The target is the bacterial small ribosomal subunit protein bS6.

Target sequence: MQNSSYEVVFIVKPDAAEETLKGILQKVRDTIGGLKGEVAGADEWGKRQFAYLIRNYQDGYYFLVTFSGAPSVPKEVERTLRLNENVLRYQTVRIIREKSAAATRESQEVKSV

Starting nanobody sequence: QVQLQESGGGLVQAGGSLRLSCAASGSDISDYYMGWYRQAPGKEREQVAGINIDGKPKYADSVKGRFTISRDNDTVYLQMNSLKPEDTAVYYCAAPYIEDGGILVVAYYWGQGTQVTVSS

Structure prediction before any mutation:
Amino acid sequence: MQNSSYEVVFIVKPDAAEETLKGILQKVRDTIGGLKGEVAGADEWGKRQFAYLIRNYQDGYYFLVTFSGAPSVPKEVERTLRLNENVLRYQTVRIIREKSAAATRESQEVKSV
Amino acid sequence: QVQLQESGGGLVQAGGSLRLSCAASGSDISDYYMGWYRQAPGKEREQVAGINIDGKPKYADSVKGRFTISRDNDTVYLQMNSLKPEDTAVYYCAAPYIEDGGILVVAYYWGQGTQVTVSS
Repeated sequence: MQNSSYEVVFIVKPDAAEETLKGILQKVRDTIGGLKGEVAGADEWGKRQFAYLIRNYQDGYYFLVTFSGAPSVPKEVERTLRLNENVLRYQTVRIIREKSAAATRESQEVKSV
Repeated sequence: QVQLQESGGGLVQAGGSLRLSCAASGSDISDYYMGWYRQAPGKEREQVAGINIDGKPKYADSVKGRFTISRDNDTVYLQMNSLKPEDTAVYYCAAPYIEDGGILVVAYYWGQGTQVTVSS
């Protein structure tokens, strides 16, 4: 099986307890590991204000997890996040990398949207 | 629009220390997650350290105990101690952000990079 690289961003309700935040992140890690994926990084950005209300919330906690694995891994991660009532939004993106292209892609980010 | 500028790179002997700085201009970065990344020739860029809005740090295993990330106002620092030849790379600071055009896309403001060369 060929592994690919992914990143998932997800946003959690601002009133979630710290234990809930830690639990969601740990569940994501466990889901990836249980399917023989590998977590390359997990960033807790902190609470950030939204430009518009999301489900009547003004802000939320942002997480970025970078991982690799078979295509079933991101599907199960998204199922885990979808089923958690504290998760407001999530988005997975497959990462395609070239050795010398990272700076070029960043300078062309306006074109990718 | 955030513009980031790294400084503090250079040539140092193995076992030595360097302190990198990342100054922001154009916009306030006090409410951004900030990261230090490095890229050695022929390798992919990798994150070596990150620091969140509240000042909580994290580190790659390869630099734990040797590198310290910190932040102060609109500047992010990377103190690099006990440097090894394998730390030789161009070091970049970066600020990730979300572009929301219906789907969430993570994008980055990158600095231009500063060269760190560790001689044996």

All structures here are computed, and every effect on binding is a prediction that no experiment has checked.

Ile53Thr/Tyr108Arg ranks far lower than the starting nanobody, the initial template. Ile53 in CDR2 rests against target Gly46 and Arg48, while Tyr108 in CDR3 only grazes target Leu64 and Glu109. The variant cannot be placed reliably, so no new contacts are available to explain the drop.

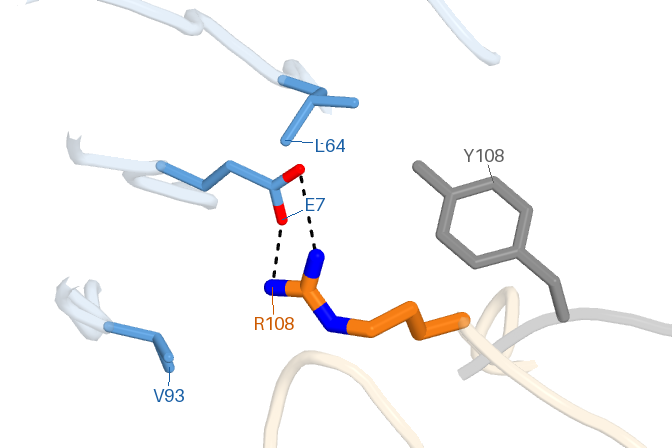
Tyr108Arg near target Glu7, Leu64 and Val93, with the old side chain gray, the new one orange and target residues blue. In every panel, a dashed line is a polar contact in that particular model; only those that persist from model to model count as bonds in the text.

Asp31Ile/Ile53Gln also scores far below the template. Asp31 in CDR1 has a backbone hydrogen bond to target Arg48, which binder Ile53 also touches. No dependable complex emerges, perhaps because both neighbors of that arginine change polarity at once.

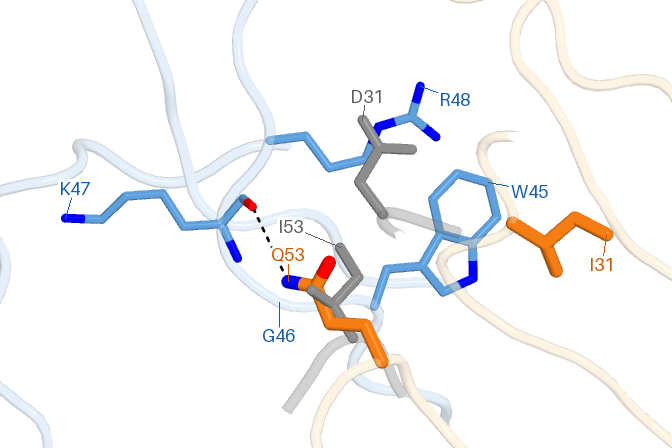
Asp31Ile/Ile53Gln beside target Trp45, Gly46, Lys47 and Arg48.

Tyr33Leu/Pro96Lys is predicted to bind more tightly and becomes the template. Leu33 in CDR1 gives up the tyrosine's hydrogen bond to target Asp43 but still lies against it and target Trp45. In CDR3, Lys96 trades proline's contact with target Trp45 for a salt bridge to the same aspartate, plausibly a better partner for a carboxylate than a hydroxyl is. The binder repositions, and its Asp54 gains a hydrogen bond to the backbone of target Lys47.

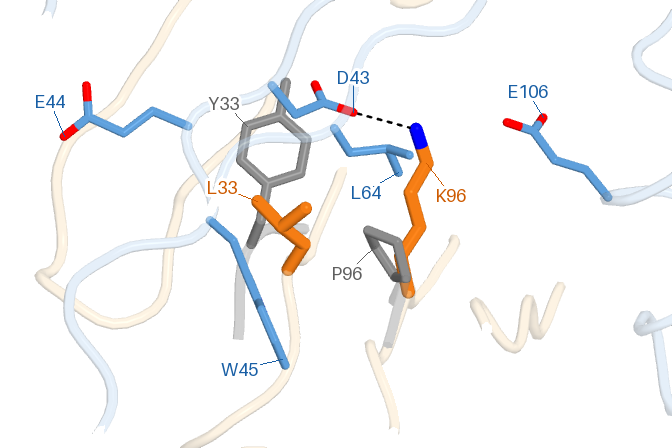
Tyr33Leu/Pro96Lys with target Asp43, Glu44 and Trp45.

With Tyr97Leu/Tyr108Arg, the design ranks much lower. In the template's CDR3, Tyr97 leans on target Trp45 and hydrogen-bonds to target Arg48, and Tyr108 hydrogen-bonds to target Glu7. Losing both rings and their hydroxyls may be the cause, though the variant's placement is too uncertain to tell.

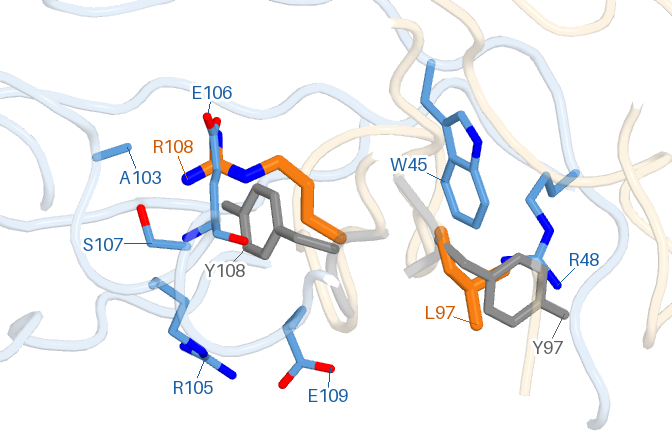
Tyr97Leu/Tyr108Arg overlaid on the template's pose, with target Trp45, Arg48 and Arg105.

Asp54Glu/Tyr97Gln scores above the template and is carried forward. Glu54 in CDR2 keeps the hydrogen bond to the backbone of target Lys47, and the longer side chain also meets target Gly46. Gln97 preserves the hydrogen bond to target Arg48 but leaves target Trp45. As the binder resettles, its Lys96 reaches that tryptophan and its Asp31 forms a salt bridge with target Arg48. Either substitution could account for the gain.

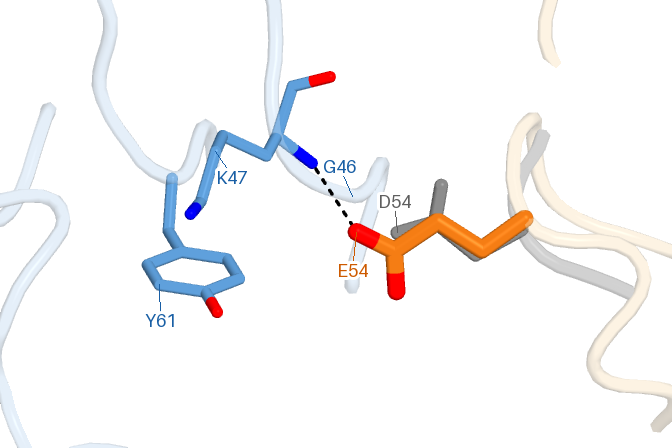
Asp54Glu beside target Gly46, Lys47 and Tyr61.

The reversion Leu33Tyr/Lys96Pro is predicted to bind far more weakly. Tyr33 recovers its hydrogen bond to target Asp43, but the lysine's salt bridge disappears. The binder also moves, separating its Asp31 from target Trp45 and Arg48. This supports the leucine and lysine as a pair, without separating their effects.

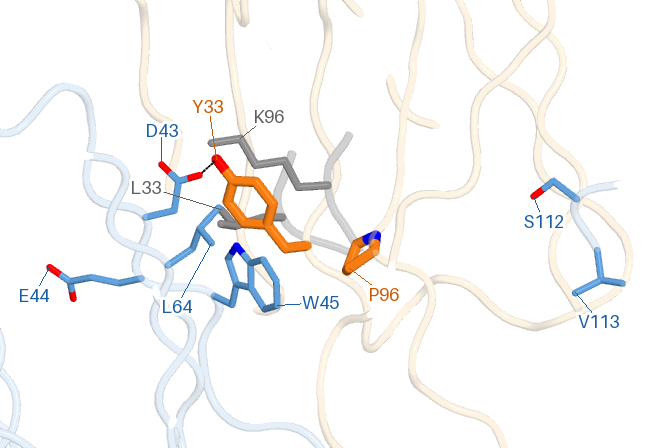
Leu33Tyr/Lys96Pro near target Asp43, Trp45 and Leu64.

Asp100Tyr/Leu104Thr, both in CDR3, scores far below the template. Tyr100 abandons a salt bridge to target Arg89 and finds no lasting partner. Thr104 hydrogen-bonds to target Gln91 but lacks leucine's packing against target Val9, Arg89 and Gln91. The loop probably misses the charge pair, the nonpolar cover or both.

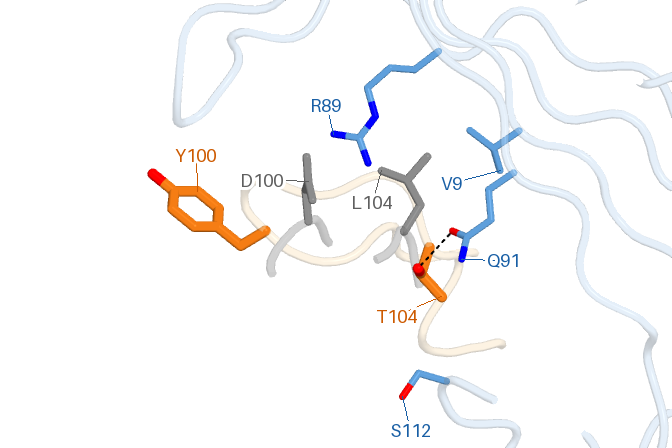
Asp100Tyr/Leu104Thr with target Val9, Arg89 and Gln91.

Ile53His/Tyr108Arg ranks far lower. Arg108 turns a hydrogen bond with target Glu7 into a salt bridge. His53 bonds to the backbone of target Trp45 but loses isoleucine's fit against target Trp45, Gly46 and Arg48, and in the altered orientation binder Glu54 lets go too. The new charge pairing apparently cannot offset a loosened CDR2.

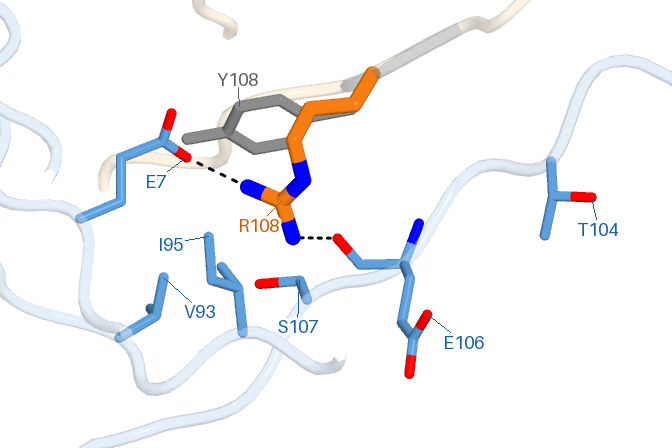
Tyr108Arg near target Glu7, Val93 and Ile95, with the template overlaid on the variant's pose.

Tyr32Ile/Ala94Leu scores level with the template and is not kept. Tyr32 in CDR1 only brushes target Trp45, and Ile32 makes no consistent contact, nor does either residue at binder position 94. Both sites seem peripheral, and losing the hydrogen bond from binder Gln97 to target Arg48 has no evident cost.

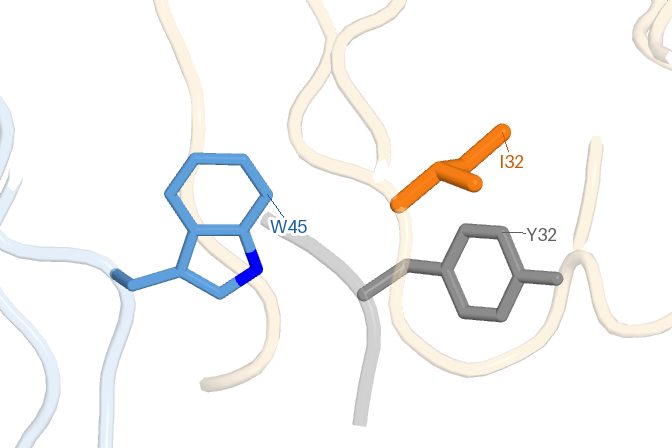
Tyr32Ile beside target Trp45.

Predicted binding is much weaker for Lys56Asp/Gln97Trp. Asp56 in CDR2 forfeits lysine's salt bridge to target Glu44, an acid that may now repel it. Trp97 lies against target Arg48 instead of hydrogen-bonding to it, and binder Asp31 loses its salt bridge to that arginine. The broken charge pairs are a likely reason.

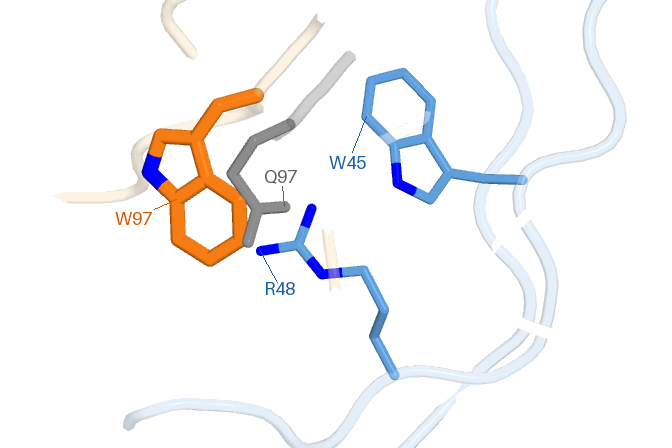
Gln97Trp with target Trp45 and Arg48.

Tyr32Glu/Leu33Phe ranks far below the template. Glu32 stays as marginal as the tyrosine, and Phe33 touches target Asp43 and Trp45 as leucine does. The binder is displaced, however, losing hydrogen bonds from Asp31 to target Trp45 and from Gln97 to target Arg48. The bulkier ring or the added charge could be responsible.

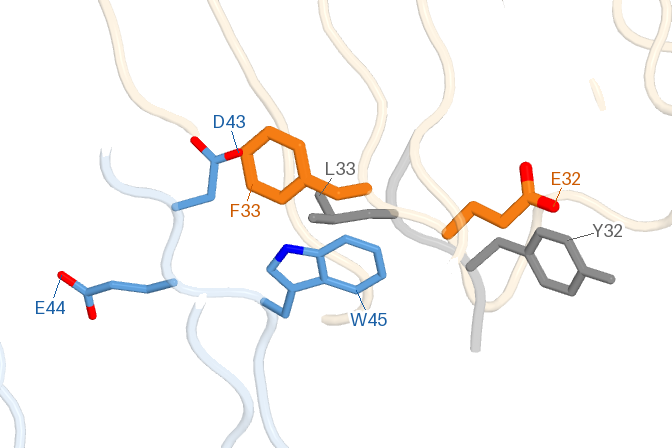
Tyr32Glu/Leu33Phe near target Asp43, Glu44 and Trp45.

Lys56Arg/Lys96Arg leaves the ranking essentially unchanged, so the lysines stay. The arginines preserve the respective salt bridges to target Glu44 and Asp43, and Arg96 also reaches target Leu64. Positive charge appears to matter more here than which side chain carries it.

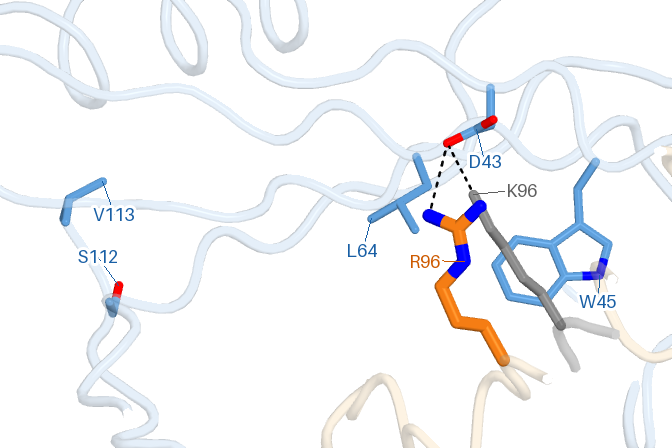
Lys96Arg with target Asp43, Trp45 and Leu64.

Asp100Pro/Gly102Asn scores about the same as the template, which is retained. Asp100's salt bridge and Gly102's backbone hydrogen bond, both to target Arg89, vanish, and neither replacement holds a contact. The binder adjusts, bringing its Lys96 to target Leu64 and its Ile98 against target Arg48, which may compensate.

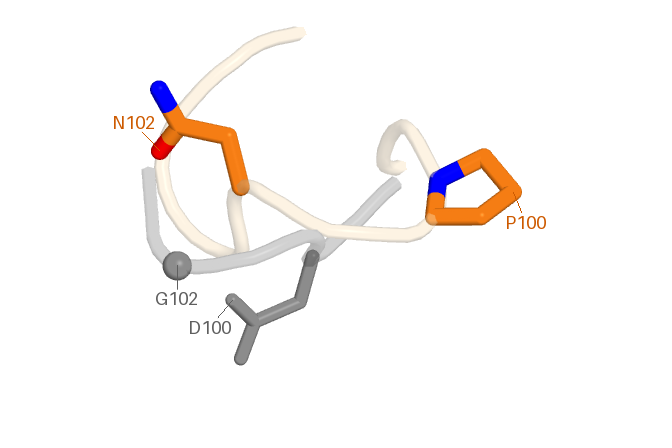
Asp100Pro/Gly102Asn with the template overlaid on the variant's pose and no target residue close enough to draw.

Asp31Arg/Ile53His is predicted to bind much more weakly. In the template, Asp31 pairs with target Arg48 and Ile53 covers target Trp45, Gly46 and Arg48. The variant yields no trustworthy placement, but two arginines repelling each other beside a lost nonpolar contact would be a reasonable explanation.

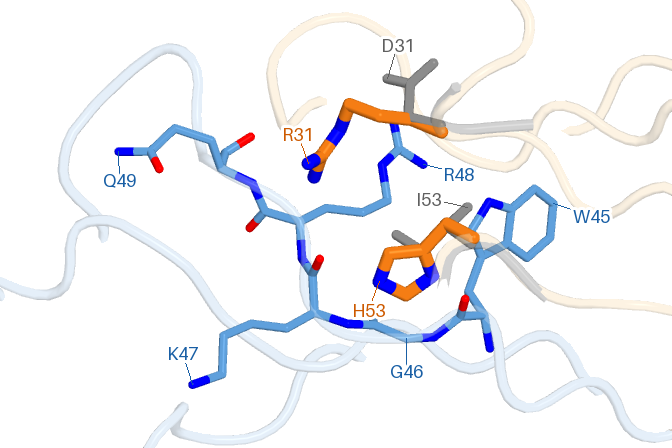
Asp31Arg/Ile53His overlaid on the template's pose, along target Trp45 to Gln49.

Gly102Asp/Ile103Ser ranks higher and becomes the template. Little changes at these CDR3 positions: Asp102 keeps the backbone hydrogen bond to target Arg89, and Ser103, like isoleucine, only skims target Arg89 and Gln91. Binder Asp100 loses its salt bridge, while framework Tyr37 meets target Val110 and framework Gln47 engages target Lys111 and Ser112 in the C-terminal tail. Polar residues may suit this lightly engaged stretch of loop, but the local contacts do not explain the gain.

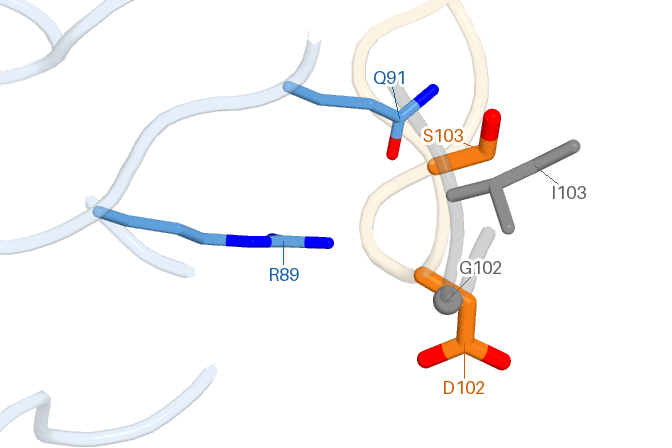
Gly102Asp/Ile103Ser beside target Arg89 and Gln91.

Leu33Tyr/Glu54Asp scores below this template. Tyr33 touches target Asp43 and Trp45, as leucine does, without adding a hydrogen bond. The shorter Asp54 hardly reaches target Gly46 and Lys47, and framework contacts with the target's tail are lost. Glutamate's reach may matter, though its effect is not isolated.

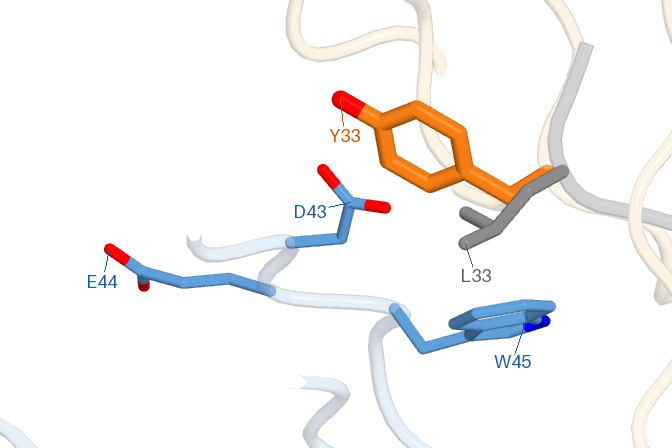
Leu33Tyr with target Asp43, Glu44 and Trp45.

For Leu33Trp/Ser103Pro, the ranking is far lower. Trp33 keeps leucine's partners, and Pro103 gains a contact with target Val110. The binder reorients, though, and framework Tyr37, Arg45 and Gln47 lose contacts with the tail. A large ring or a stiffened CDR3 may disturb how the nanobody sits.

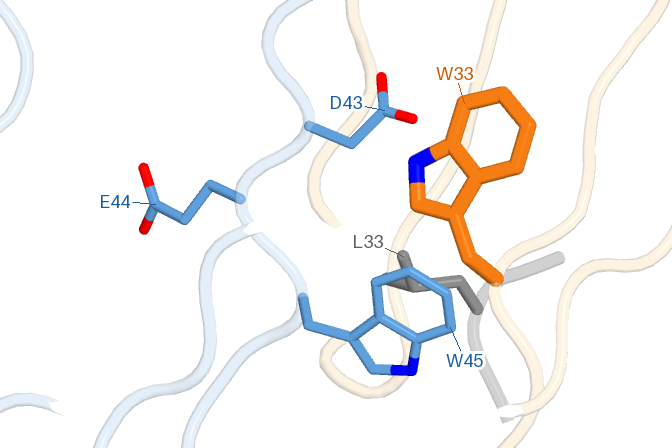
Leu33Trp near target Asp43, Glu44 and Trp45.

Asp102Asn/Ser103Val is predicted to bind more weakly. Asn102 retains the backbone hydrogen bond to target Arg89, and Val103 remains at the fringe. In the shifted complex, binder Asp100 gains target Arg48 and Tyr62 as partners, but framework contacts with target Val110 and Lys111 again disappear. The cost may lie there, or in removing a negative charge near target Arg89.

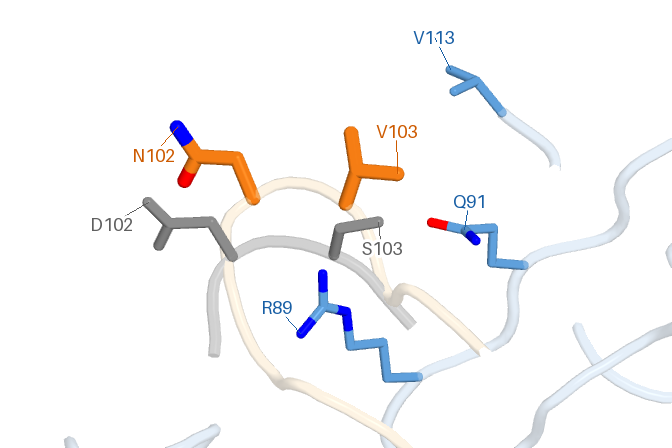
Asp102Asn/Ser103Val with target Arg89, Gln91 and Val113.

Ile53Thr/Ser103Glu scores far below the template. Glu103 is as loosely engaged as serine. Thr53 hydrogen-bonds to the backbone of target Trp45 but gives up isoleucine's packing with target Trp45, Gly46 and Arg48. That loss is the likelier cause, since every variant replacing binder Ile53 drops steeply, although always alongside another substitution.

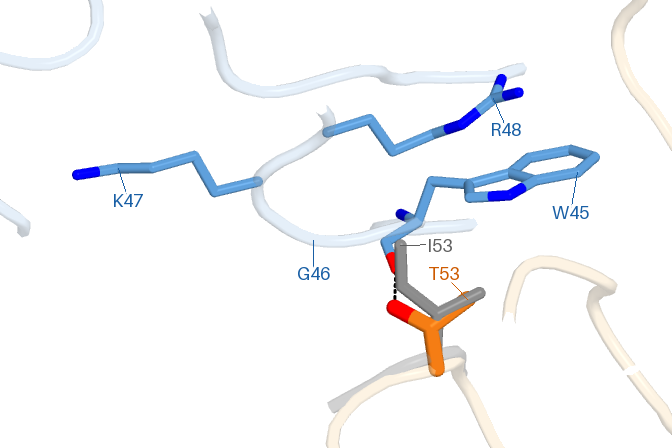
Ile53Thr beside target Trp45, Gly46, Lys47 and Arg48.

The best design carries Tyr33Leu/Asp54Glu/Pro96Lys/Tyr97Gln/Gly102Asp/Ile103Ser. It ranks far above the starting nanobody, and its interface is modeled with confidence.

Final sequence: QVQLQESGGGLVQAGGSLRLSCAASGSDISDYLMGWYRQAPGKEREQVAGINIEGKPKYADSVKGRFTISRDNDTVYLQMNSLKPEDTAVYYCAAKQIEDGDSLVVAYYWGQGTQVTVSS

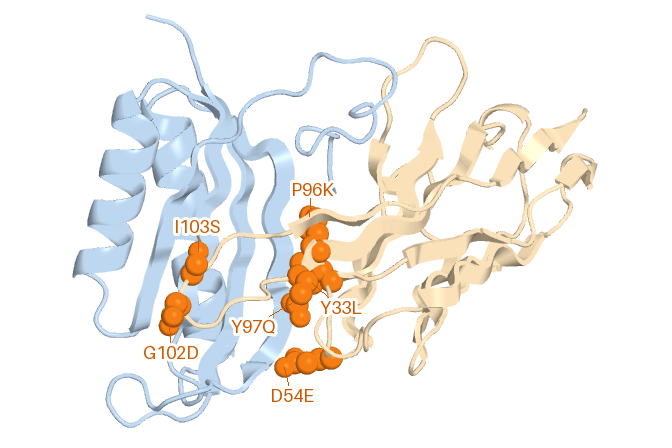
The final complex, with the target pale blue, the binder pale orange and side chains that differ from the start as orange spheres.

The predictions favor a binder built around the target strand from Asp43 to Arg48. Its acidic end calls for lysine or arginine at binder positions 56 and 96, with binder Lys58 also pairing with target Asp43. At its basic end, target Arg48 pairs with binder Asp31. In between, binder Leu33, Ile53 and Ile98 surround target Trp45 with aliphatic side chains, while binder Glu54 and Gln97 supply hydrogen bonds to the strand.

On the neighboring strands, the favored design sets nonpolar Leu104 against target Val9 and Ile11, Val106 against target Leu64, and Tyr108 in a hydrogen bond with target Glu7. Aspartate and serine are the preferred pair at binder positions 102 and 103, accompanied by framework contacts with the target's tail. The changes to avoid, each seen only in combination, are polar replacements for binder Ile53 or Leu104, aromatic rings at binder position 33, charge reversals at 31 or 56, and arginine at 108.